Client: The target is a cupin domain-containing protein from Halobacteriales.

Target sequence: MERTRLDFDRYFEVVMETEEAQVAEMTVGPGEHVGGPDNYHADSDQWLFVVSGTGVVTVDGEEERVETGDLLRIDSGERHGIENGGEAPLQTLNLYTPPR

Starting nanobody, numbered sequentially: EVQLVESGGGLVQPGGSLRLSCAASGFTLSEYGMSWVRQAPGKGLEWIGRILSSGILNYNPSLKSLVTISRDNSKNTLYLQMNSLRAEDTATYYCARENSFGIISPGSLDGLDYWGQGTTVTVSS

The two are predicted to dock like this:
Amino acid sequence: MERTRLDFDRYFEVVMETEEAQVAEMTVGPGEHVGGPDNYHADSDQWLFVVSGTGVVTVDGEEERVETGDLLRIDSGERHGIENGGEAPLQTLNLYTPPR
Amino acid sequence: EVQLVESGGGLVQPGGSLRLSCAASGFTLSEYGMSWVRQAPGKGLEWIGRILSSGILNYNPSLKSLVTISRDNSKNTLYLQMNSLRAEDTATYYCARENSFGIISPGSLDGLDYWGQGTTVTVSS
């Protein structure tokens, strides 16, 4: 068994990894954004779980508002970005299968 | 080829208003974060504000009451409306595209990957 506590003290941090999966915490601060129409993962699916906060995730030009408790799957090759228009941090847990 | 062309600058009297345009080509403007930046003569770059692809707006707090950013996606064009202009607003005004890599904070100048050549605004009586 491997255990860690997510502290979200960085923009992005890999917290666990095996040959099959990579798990990372990510924080998008107020007014910040990450990714966009040129950003994609060629060989990995991304499973994005919102731990806390709100934001807008855009996948291949389609926008989804997200909030605490939401889970999204972003398929390999899909172009995506995340925007936080709120006043609180958007904190997410991300699973990449296979690892990036 | 990505290009940004600003227009609408010129001479305006104090207290006046002006709308600047930024025509984008080579990319879909609404898919990117877009910023306005200015440089007064002899001064450094000053970030004015930006609009994100979702329409989220952020402004430099010192300028928030003077400016409004908007876009017209059908014309692939970004706008900066400026009101109650003062002599200190004399500057070259640039539009710039926010890059799609890494995390970009509001006010980041290092996160801007393509710039227009600028349009000059002179506020003078």
């Amino acid at each position: 068994m491997e255990r860690t506590r997510l502290d979200f003290d960085r923009y992005f941090e890999v917290v666990m990894e095996t040959e099959e999966a990579q798990v990372a915490e990510m924080t998008v601060g107020p007014g910040e954004h990450v990714g966009g129409p040129d950003n994609y993962h060629a060989d990995s699916d991304q499973w994005l779980f919102v731990v806390s906060g709100t934001g807008v995730v855009t996948v291949d030009g389609e926008e989804e508002r997200v909030e605490t408790g939401d889970l999204l799957r972003i398929d390999s090759g899909e172009r995506h970005g995340i925007e936080n228009g709120g006043e609180a941090p958007l904190q997410t847990l991300n699973l990449y299968t296979p690892p990036r | 080829e990505v290009q940004l062309v600003e227009s609408g600058g010129g001479l305006v009297q104090p207290g006046g208003s002006l709308r600047l345009s930024c025509a984008a080509s080579g990319f879909t403007l609404s898919e990117y974060g877009m910023s306005w930046v200015r440089q007064a003569p002899g001064k450094g770059l000053e970030w004015i504000g930006r609009i994100l692809s979702s329409g989220i707006l952020n402004y430099n707090p010192s300028l928030k009451s003077l400016v409004t950013i908007s876009r017209d996606n059908s014309k692939n064009t970004l706008y900066l409306q400026m009101n109650s202009l003062r002599a200190e607003d004399t500057a070259t005004y640039y539009c710039a595209r926010e890059n799609s890599f890494g995390i970009i904070s509001p006010g980041s100048l290092d996160g801007l990957d393509y710039w227009g050549q600028g349009t000059t605004v002179t506020v003078s009586s």

Consultant: All structures and binding outcomes here are computed, not measured.

Client: True or false: changing the binder's Y to D at position 32, N to G at 99 and I to V at 103 strengthens binding.

Consultant: False; predicted binding gets far weaker. In the parent, the best design so far, Y32 rests on target P37 and hydrogen-bonds to D38, N99 grazes target H33 and G35, and I103 lies against target Y11, V28 and E32. All three side chains shrink, which may cost packing, but the variant has no reliable pose and no single substitution can be blamed.

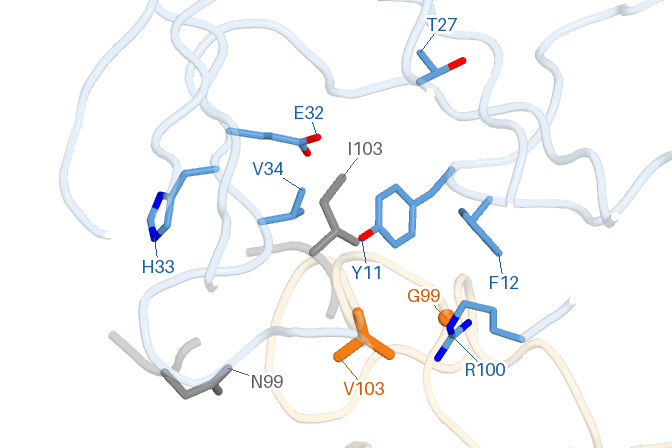
I to V at 103 and N to G at 99 near target Y11, E32 and H33, with old side chains gray, new ones orange and target residues blue. Dashes in these pictures mark polar contacts in a single prediction; the text goes by what most predictions agree on, which may be fewer bonds.

Client: I'm tempted to drop L to D at position 52. Would I miss a better binder?

Consultant: No, drop it; predicted binding declines sharply. L52, in CDR2, sits against target H33 and E83. The variant cannot be placed confidently, perhaps because aspartate removes nonpolar contact and brings negative charge beside that glutamate.

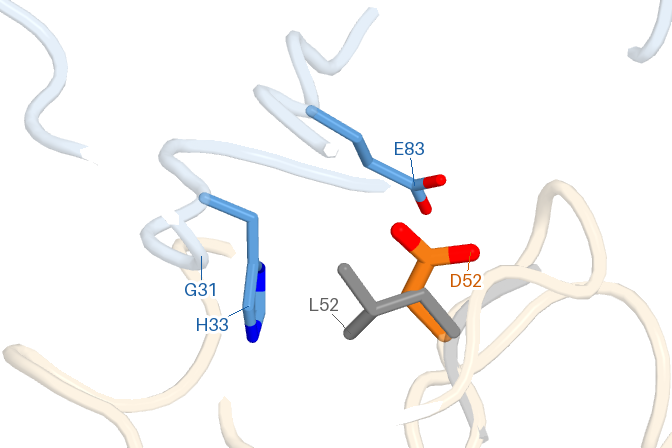
L to D at 52, overlaid on the parent's pose, near target H33 and E83.

Client: Is the variant with R to Y at position 50 a better binder than the parent?

Consultant: No, it is predicted to be poorer. Both residues hydrogen-bond to the backbone of target G31, and binder I103 even gains contact with target V34, so the contacts don't explain the decline.

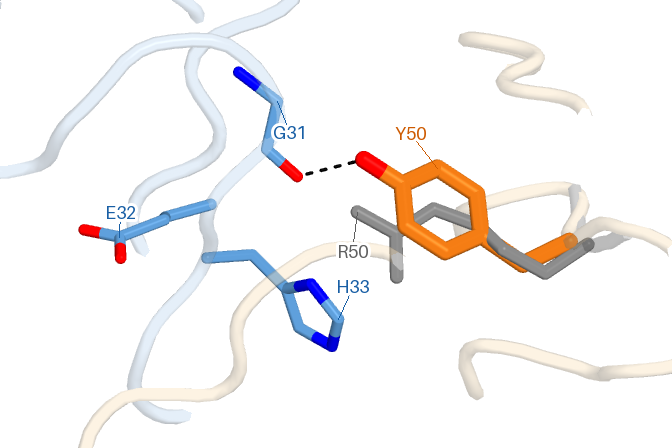
R to Y at 50, near target G31.

Client: Tell me whether S to A at position 54, G to S at 102 and I to V at 104 together affect binding.

Consultant: They don't appear to in the predictions. A54 loses the side-chain hydrogen bond to target E83 but keeps the backbone one and its contact with target V56. S102 only skims the target, as glycine does. V104 preserves the packing and backbone bond with target H33, and binder I103 picks up target V34. These modest changes seem tolerated together, but the parent stays.

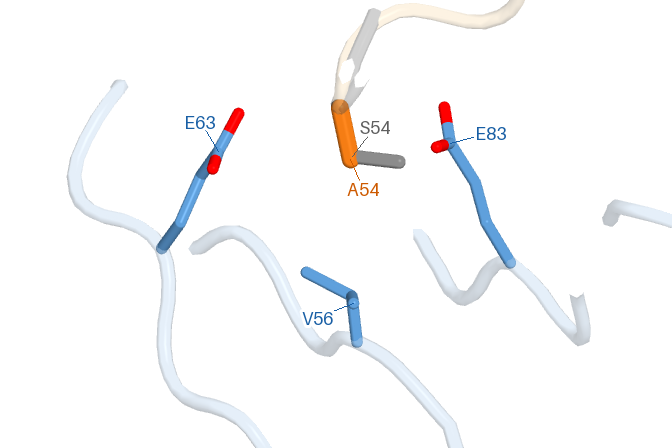
S to A at 54, near target V56 and E83.

Client: True or false: relative to the parent, L to Y at position 52 would favor binding.

Consultant: False; it is expected to disfavor binding strongly, and no dependable pose emerges. Leucine's place against target H33 and E83 may be too tight for a ring. Taken with the aspartate result, this suggests that both shape and nonpolar character matter.

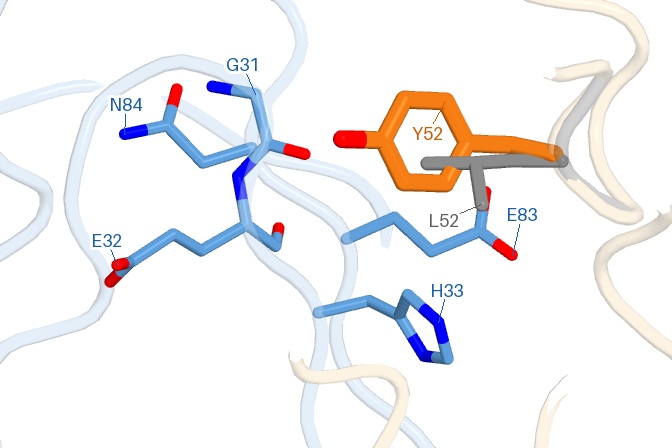
L to Y at 52, overlaid on the parent's pose, near target H33 and E83.

Client: True or false: G to Y at position 102 strengthens binding.

Consultant: False; modelled binding gets weaker. This CDR3 glycine brushes target H33, V34 and G35, while tyrosine brushes only the first two. Although binder I103 gains target V34, the ring adds no firm contact and may restrict a turn that glycine makes easily.

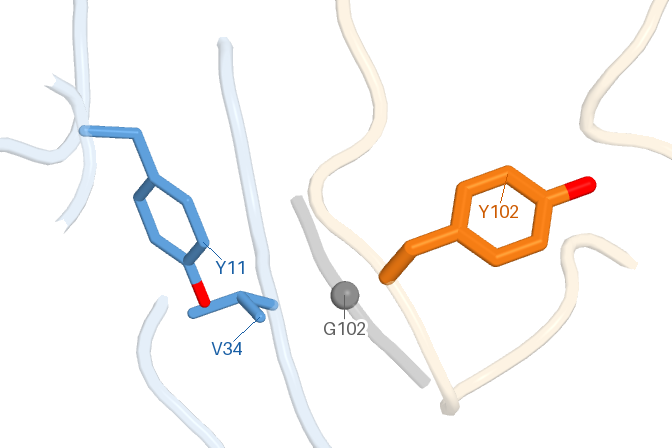
G to Y at 102, near target Y11 and V34.

Client: Would dropping S to L at position 53 mean missing a better binder?

Consultant: No, drop it; computed binding falls steeply. Serine hydrogen-bonds to target E83 through both backbone and side chain. Leucine keeps the backbone bond but puts hydrocarbon against the glutamate, and binder S54 loses target V56, suggesting that the bulk displaces the loop.

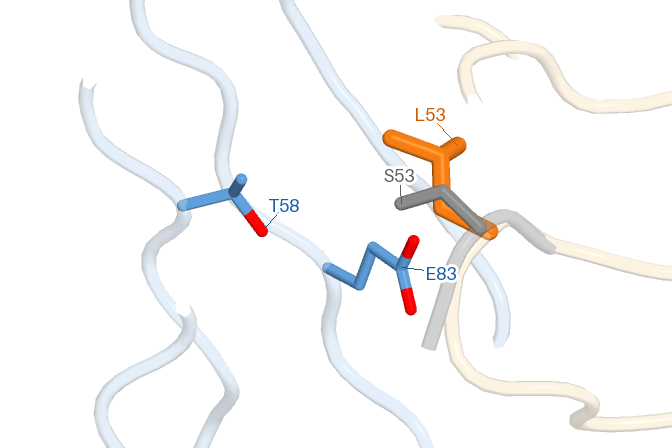
S to L at 53, near target T58 and E83.

Client: Does S to Y at position 54 make a better binder than the parent?

Consultant: No, a poorer one by prediction. Tyrosine lies against target V56 and E83 and bonds to the G85 backbone, but gives up both hydrogen bonds to E83. Since the alanine variant manages without the hydroxyl, the backbone bond is probably the costlier loss.

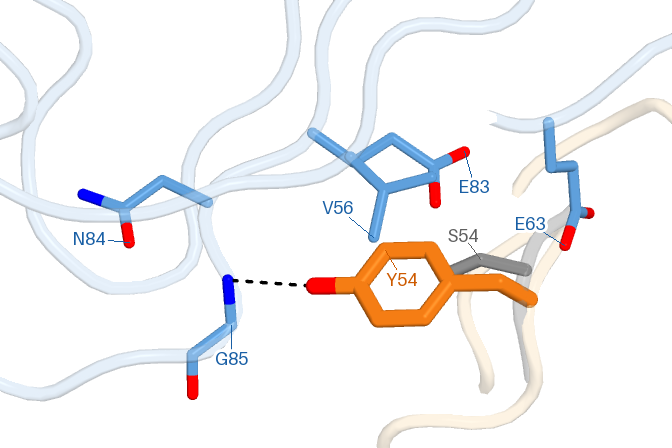
S to Y at 54, near target V56, E83 and G85.

Client: Tell me whether I to H at position 103 affects binding.

Consultant: It seems to: predicted binding improves, and this becomes the parent. Histidine keeps contact with target Y11 and E32, trades V28 for V34 and adds a hydrogen bond to E32. Binder S100 and G102 gain backbone bonds to target G36 and G35, respectively, while binder E31 eases off target P37. The benefit may come from the new polar contact or from a better-seated CDR3.

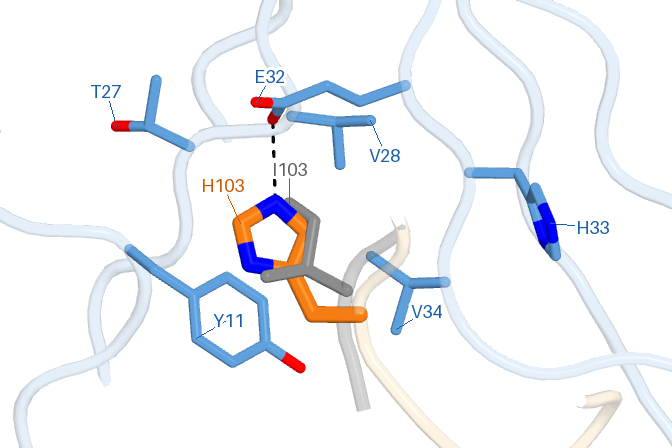
I to H at 103, near target Y11, E32 and V34.

Client: True or false: S to T at position 54, N to G at 58 and P to L at 106 would favor binding over this parent.

Consultant: False; they are predicted to disfavor it greatly. In the parent, S54 bonds to target E83, N58 grazes target G31, and P106 rests on target G31 and E32. Losing proline's rigidity could unsettle CDR3, but the variant lacks a trustworthy pose and the three effects cannot be separated.

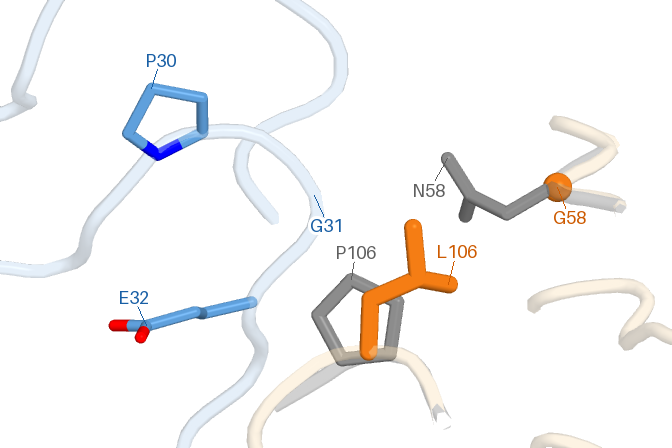
P to L at 106 and N to G at 58, overlaid on the parent's pose, near target P30, G31 and E32.

Client: True or false: S to Y at position 53, N to L at 58 and N to F at 99 strengthen binding.

Consultant: False; computed binding is far weaker, with no convincing pose. The parent's S53 makes a backbone bond to target E83, while both asparagines touch the target only lightly. Crowding at 53 would fit the earlier leucine result, though any of the three could contribute.

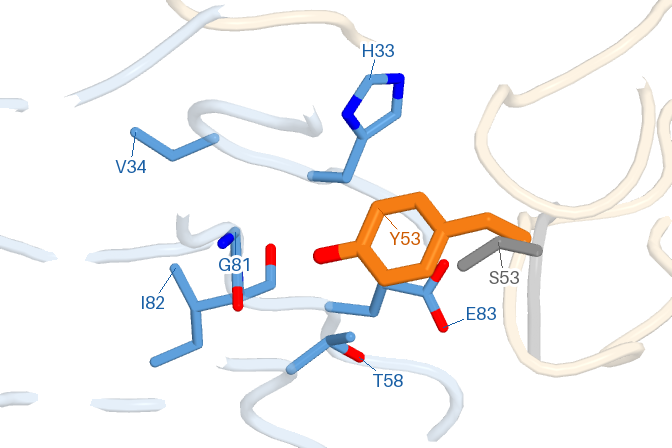
S to Y at 53, near target T58, G81 and E83.

Client: I'm inclined to drop the variant with E to D at position 31, S to P at 100 and F to S at 101. Would I lose a better binder?

Consultant: No; expected binding declines steeply. Position 31 still skims target P37, and 101 still meets target N39. P100 keeps the backbone bond to target G36 and shifts its packing from G36 and D38 to P37 and D38, but loses serine's hydrogen bond to D38. That loss or the missing aromatic ring may outweigh binder E98's added contact with target H33.

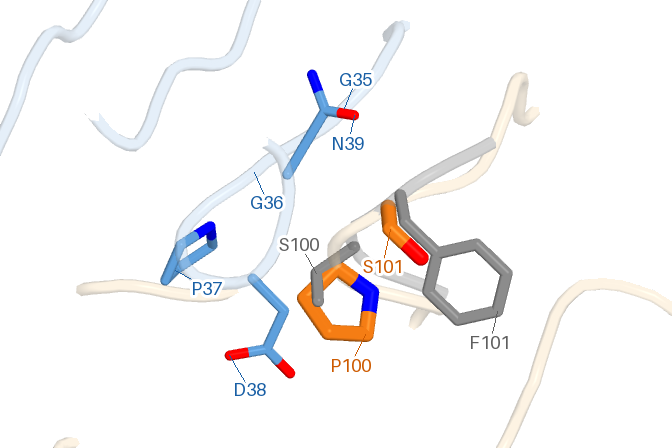
S to P at 100 and F to S at 101, near target G36, D38 and N39.

Client: Is the variant with I to R at position 104 better than the parent?

Consultant: No, it is a far poorer binder as modelled. Arginine retains the packing and backbone bond with target H33, but binder E98 loses its hydrogen bond to that histidine. The long, positive side chain may draw the glutamate away.

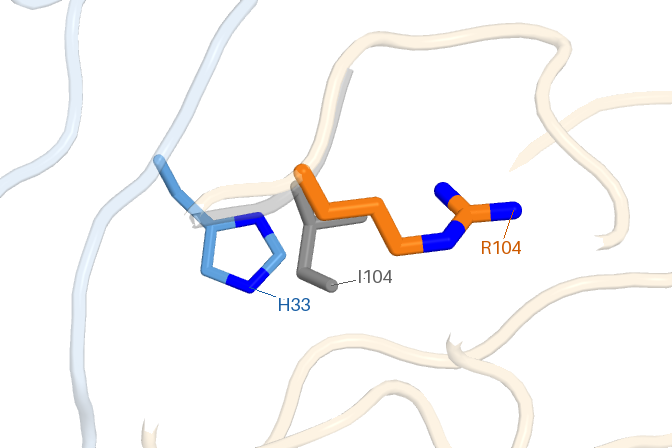
I to R at 104, beside target H33.

Client: Tell me whether R to N at position 50, H to I at 103 and I to V at 104 affect binding.

Consultant: They seem to: predicted binding improves, and all three carry forward. N50 makes no lasting target contact, and binder N58 takes over arginine's bond to the target G31 backbone. The restored I103 lies against target Y11, E32 and V34 without histidine's hydrogen bond, so that bond appears dispensable. V104 holds target H33 as isoleucine does. Shorter side chains at 50 and 104 may let the loops settle, but neither is tested alone.

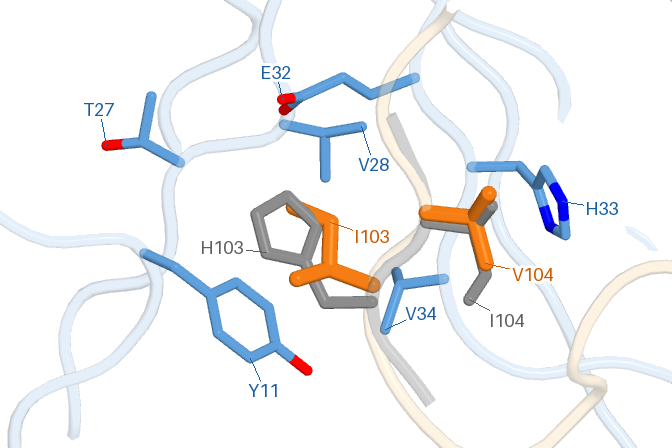
H to I at 103 and I to V at 104, near target Y11, E32, H33 and V34.

Client: True or false: relative to the new parent, I to R at position 56, E to Q at 98 and G to L at 102 would favor binding.

Consultant: False; they are expected to disfavor it heavily, leaving the pose uncertain. Three parent contacts are at risk together: I56 against target G85, E98's hydrogen bond to target H33, and G102's backbone bond to target G35. Which matters most is unresolved.

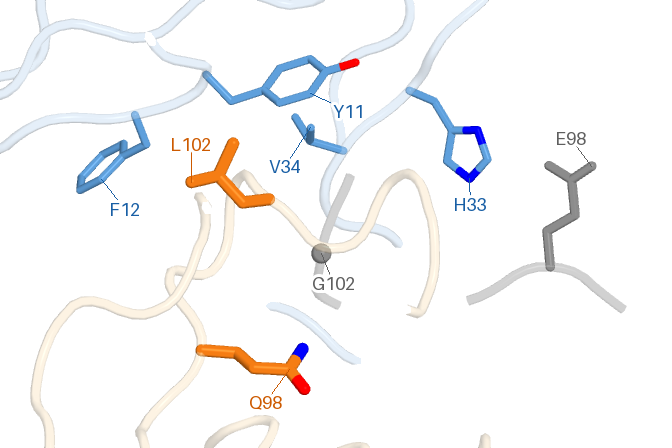
G to L at 102 and E to Q at 98, near target Y11, H33 and V34.

Client: True or false: L to H at position 52 strengthens binding.

Consultant: False; predicted binding gets much weaker, again without a reliable pose. Like aspartate and tyrosine, histidine is more polar than leucine and differently shaped, so it probably fits poorly against target H33 and E83.

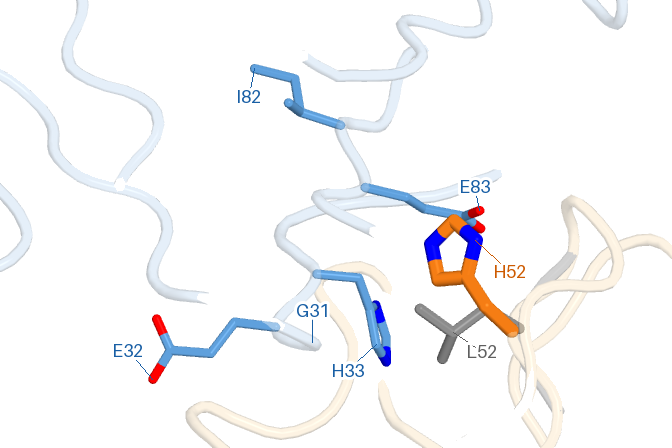
L to H at 52, overlaid on the parent's pose, near target H33 and E83.

Client: If I drop F to Y at position 101, do I miss a better binder?

Consultant: No, it is predicted to bind about the same, so the parent stays. Phenylalanine leans on target D38, whereas tyrosine only brushes target V34, G35 and N39. The ring's exact placement seems to matter little.

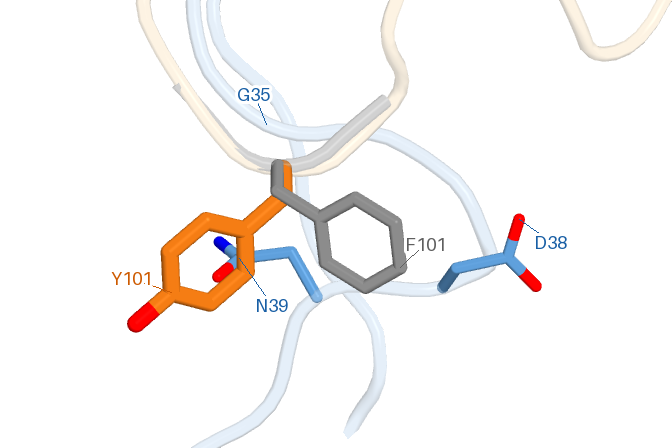
F to Y at 101, near target G35, D38 and N39.

Client: Does S to I at position 105 give a better binder than the parent?

Consultant: No, its computed binding is poorer. Isoleucine still touches target E32 but cannot make serine's hydrogen bond to it, and binder I103 loses target V34. A small hydroxyl-bearing residue probably suits that acidic neighbor better.

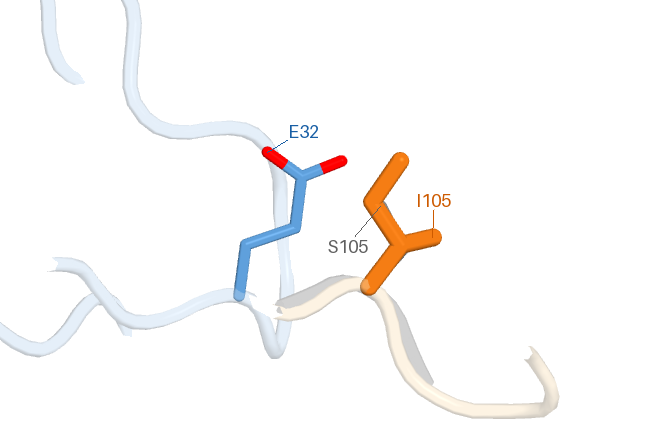
S to I at 105, beside target E32.

Client: Tell me whether E to S at position 31, S to F at 53 and G to D at 102 affect binding.

Consultant: They seem to: modelled binding weakens greatly. S31 still meets target P37, and F53 keeps the backbone bond to target E83 while adding packing against T58, G81 and E83. However, D102 loses glycine's backbone bond to target G35, and binder S100 stops packing against target D38. Bulk at 53, a disturbed CDR3 or both could be responsible.

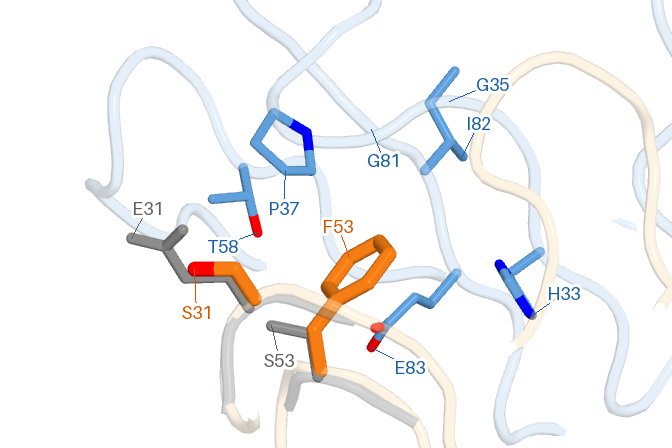
S to F at 53 and E to S at 31, near target P37, T58 and E83.

Client: Which design is best overall?

Consultant: The one with R to N at position 50 and I to V at 104, with 103 back at its original isoleucine. It is predicted to bind far better than the start, with a confidently modelled interface.

Final sequence: EVQLVESGGGLVQPGGSLRLSCAASGFTLSEYGMSWVRQAPGKGLEWIGNILSSGILNYNPSLKSLVTISRDNSKNTLYLQMNSLRAEDTATYYCARENSFGIVSPGSLDGLDYWGQGTTVTVSS

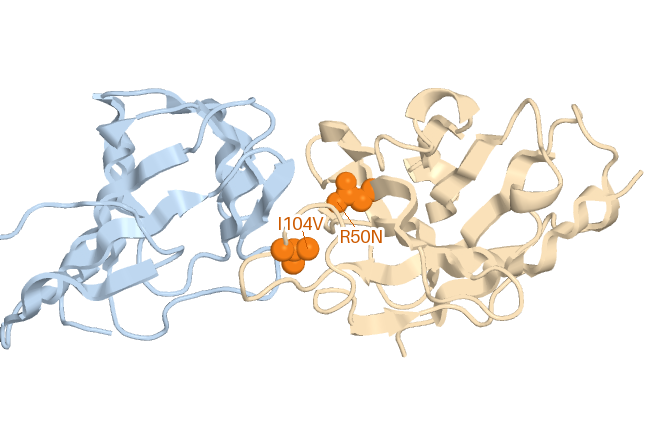
The final complex, with the target pale blue, the binder pale orange and side chains that differ from the start as orange spheres.

Client: What does this target want from a binder?

Consultant: The predictions favor a CDR3 that pairs backbone to backbone with the target: binder S100 with target G36, G102 with target G35, and V104 with target H33. Around that, they favor an aromatic residue at 101, isoleucine or histidine at 103 against target Y11, E32 and V34, a compact nonpolar residue at 104, and keeping P106. Binder Y32, N58, E98 and S105 supply hydrogen bonds to target D38, G31, H33 and E32, respectively.

In CDR2, they favor leucine at 52, small residues at 53 and 54 that keep their backbone bonds to target E83, and possibly a short side chain at 50. They argue against polar or aromatic replacements at 52, bulk at 53, 54 or 102, arginine at 104, and trading the hydroxyl at 105 for hydrocarbon.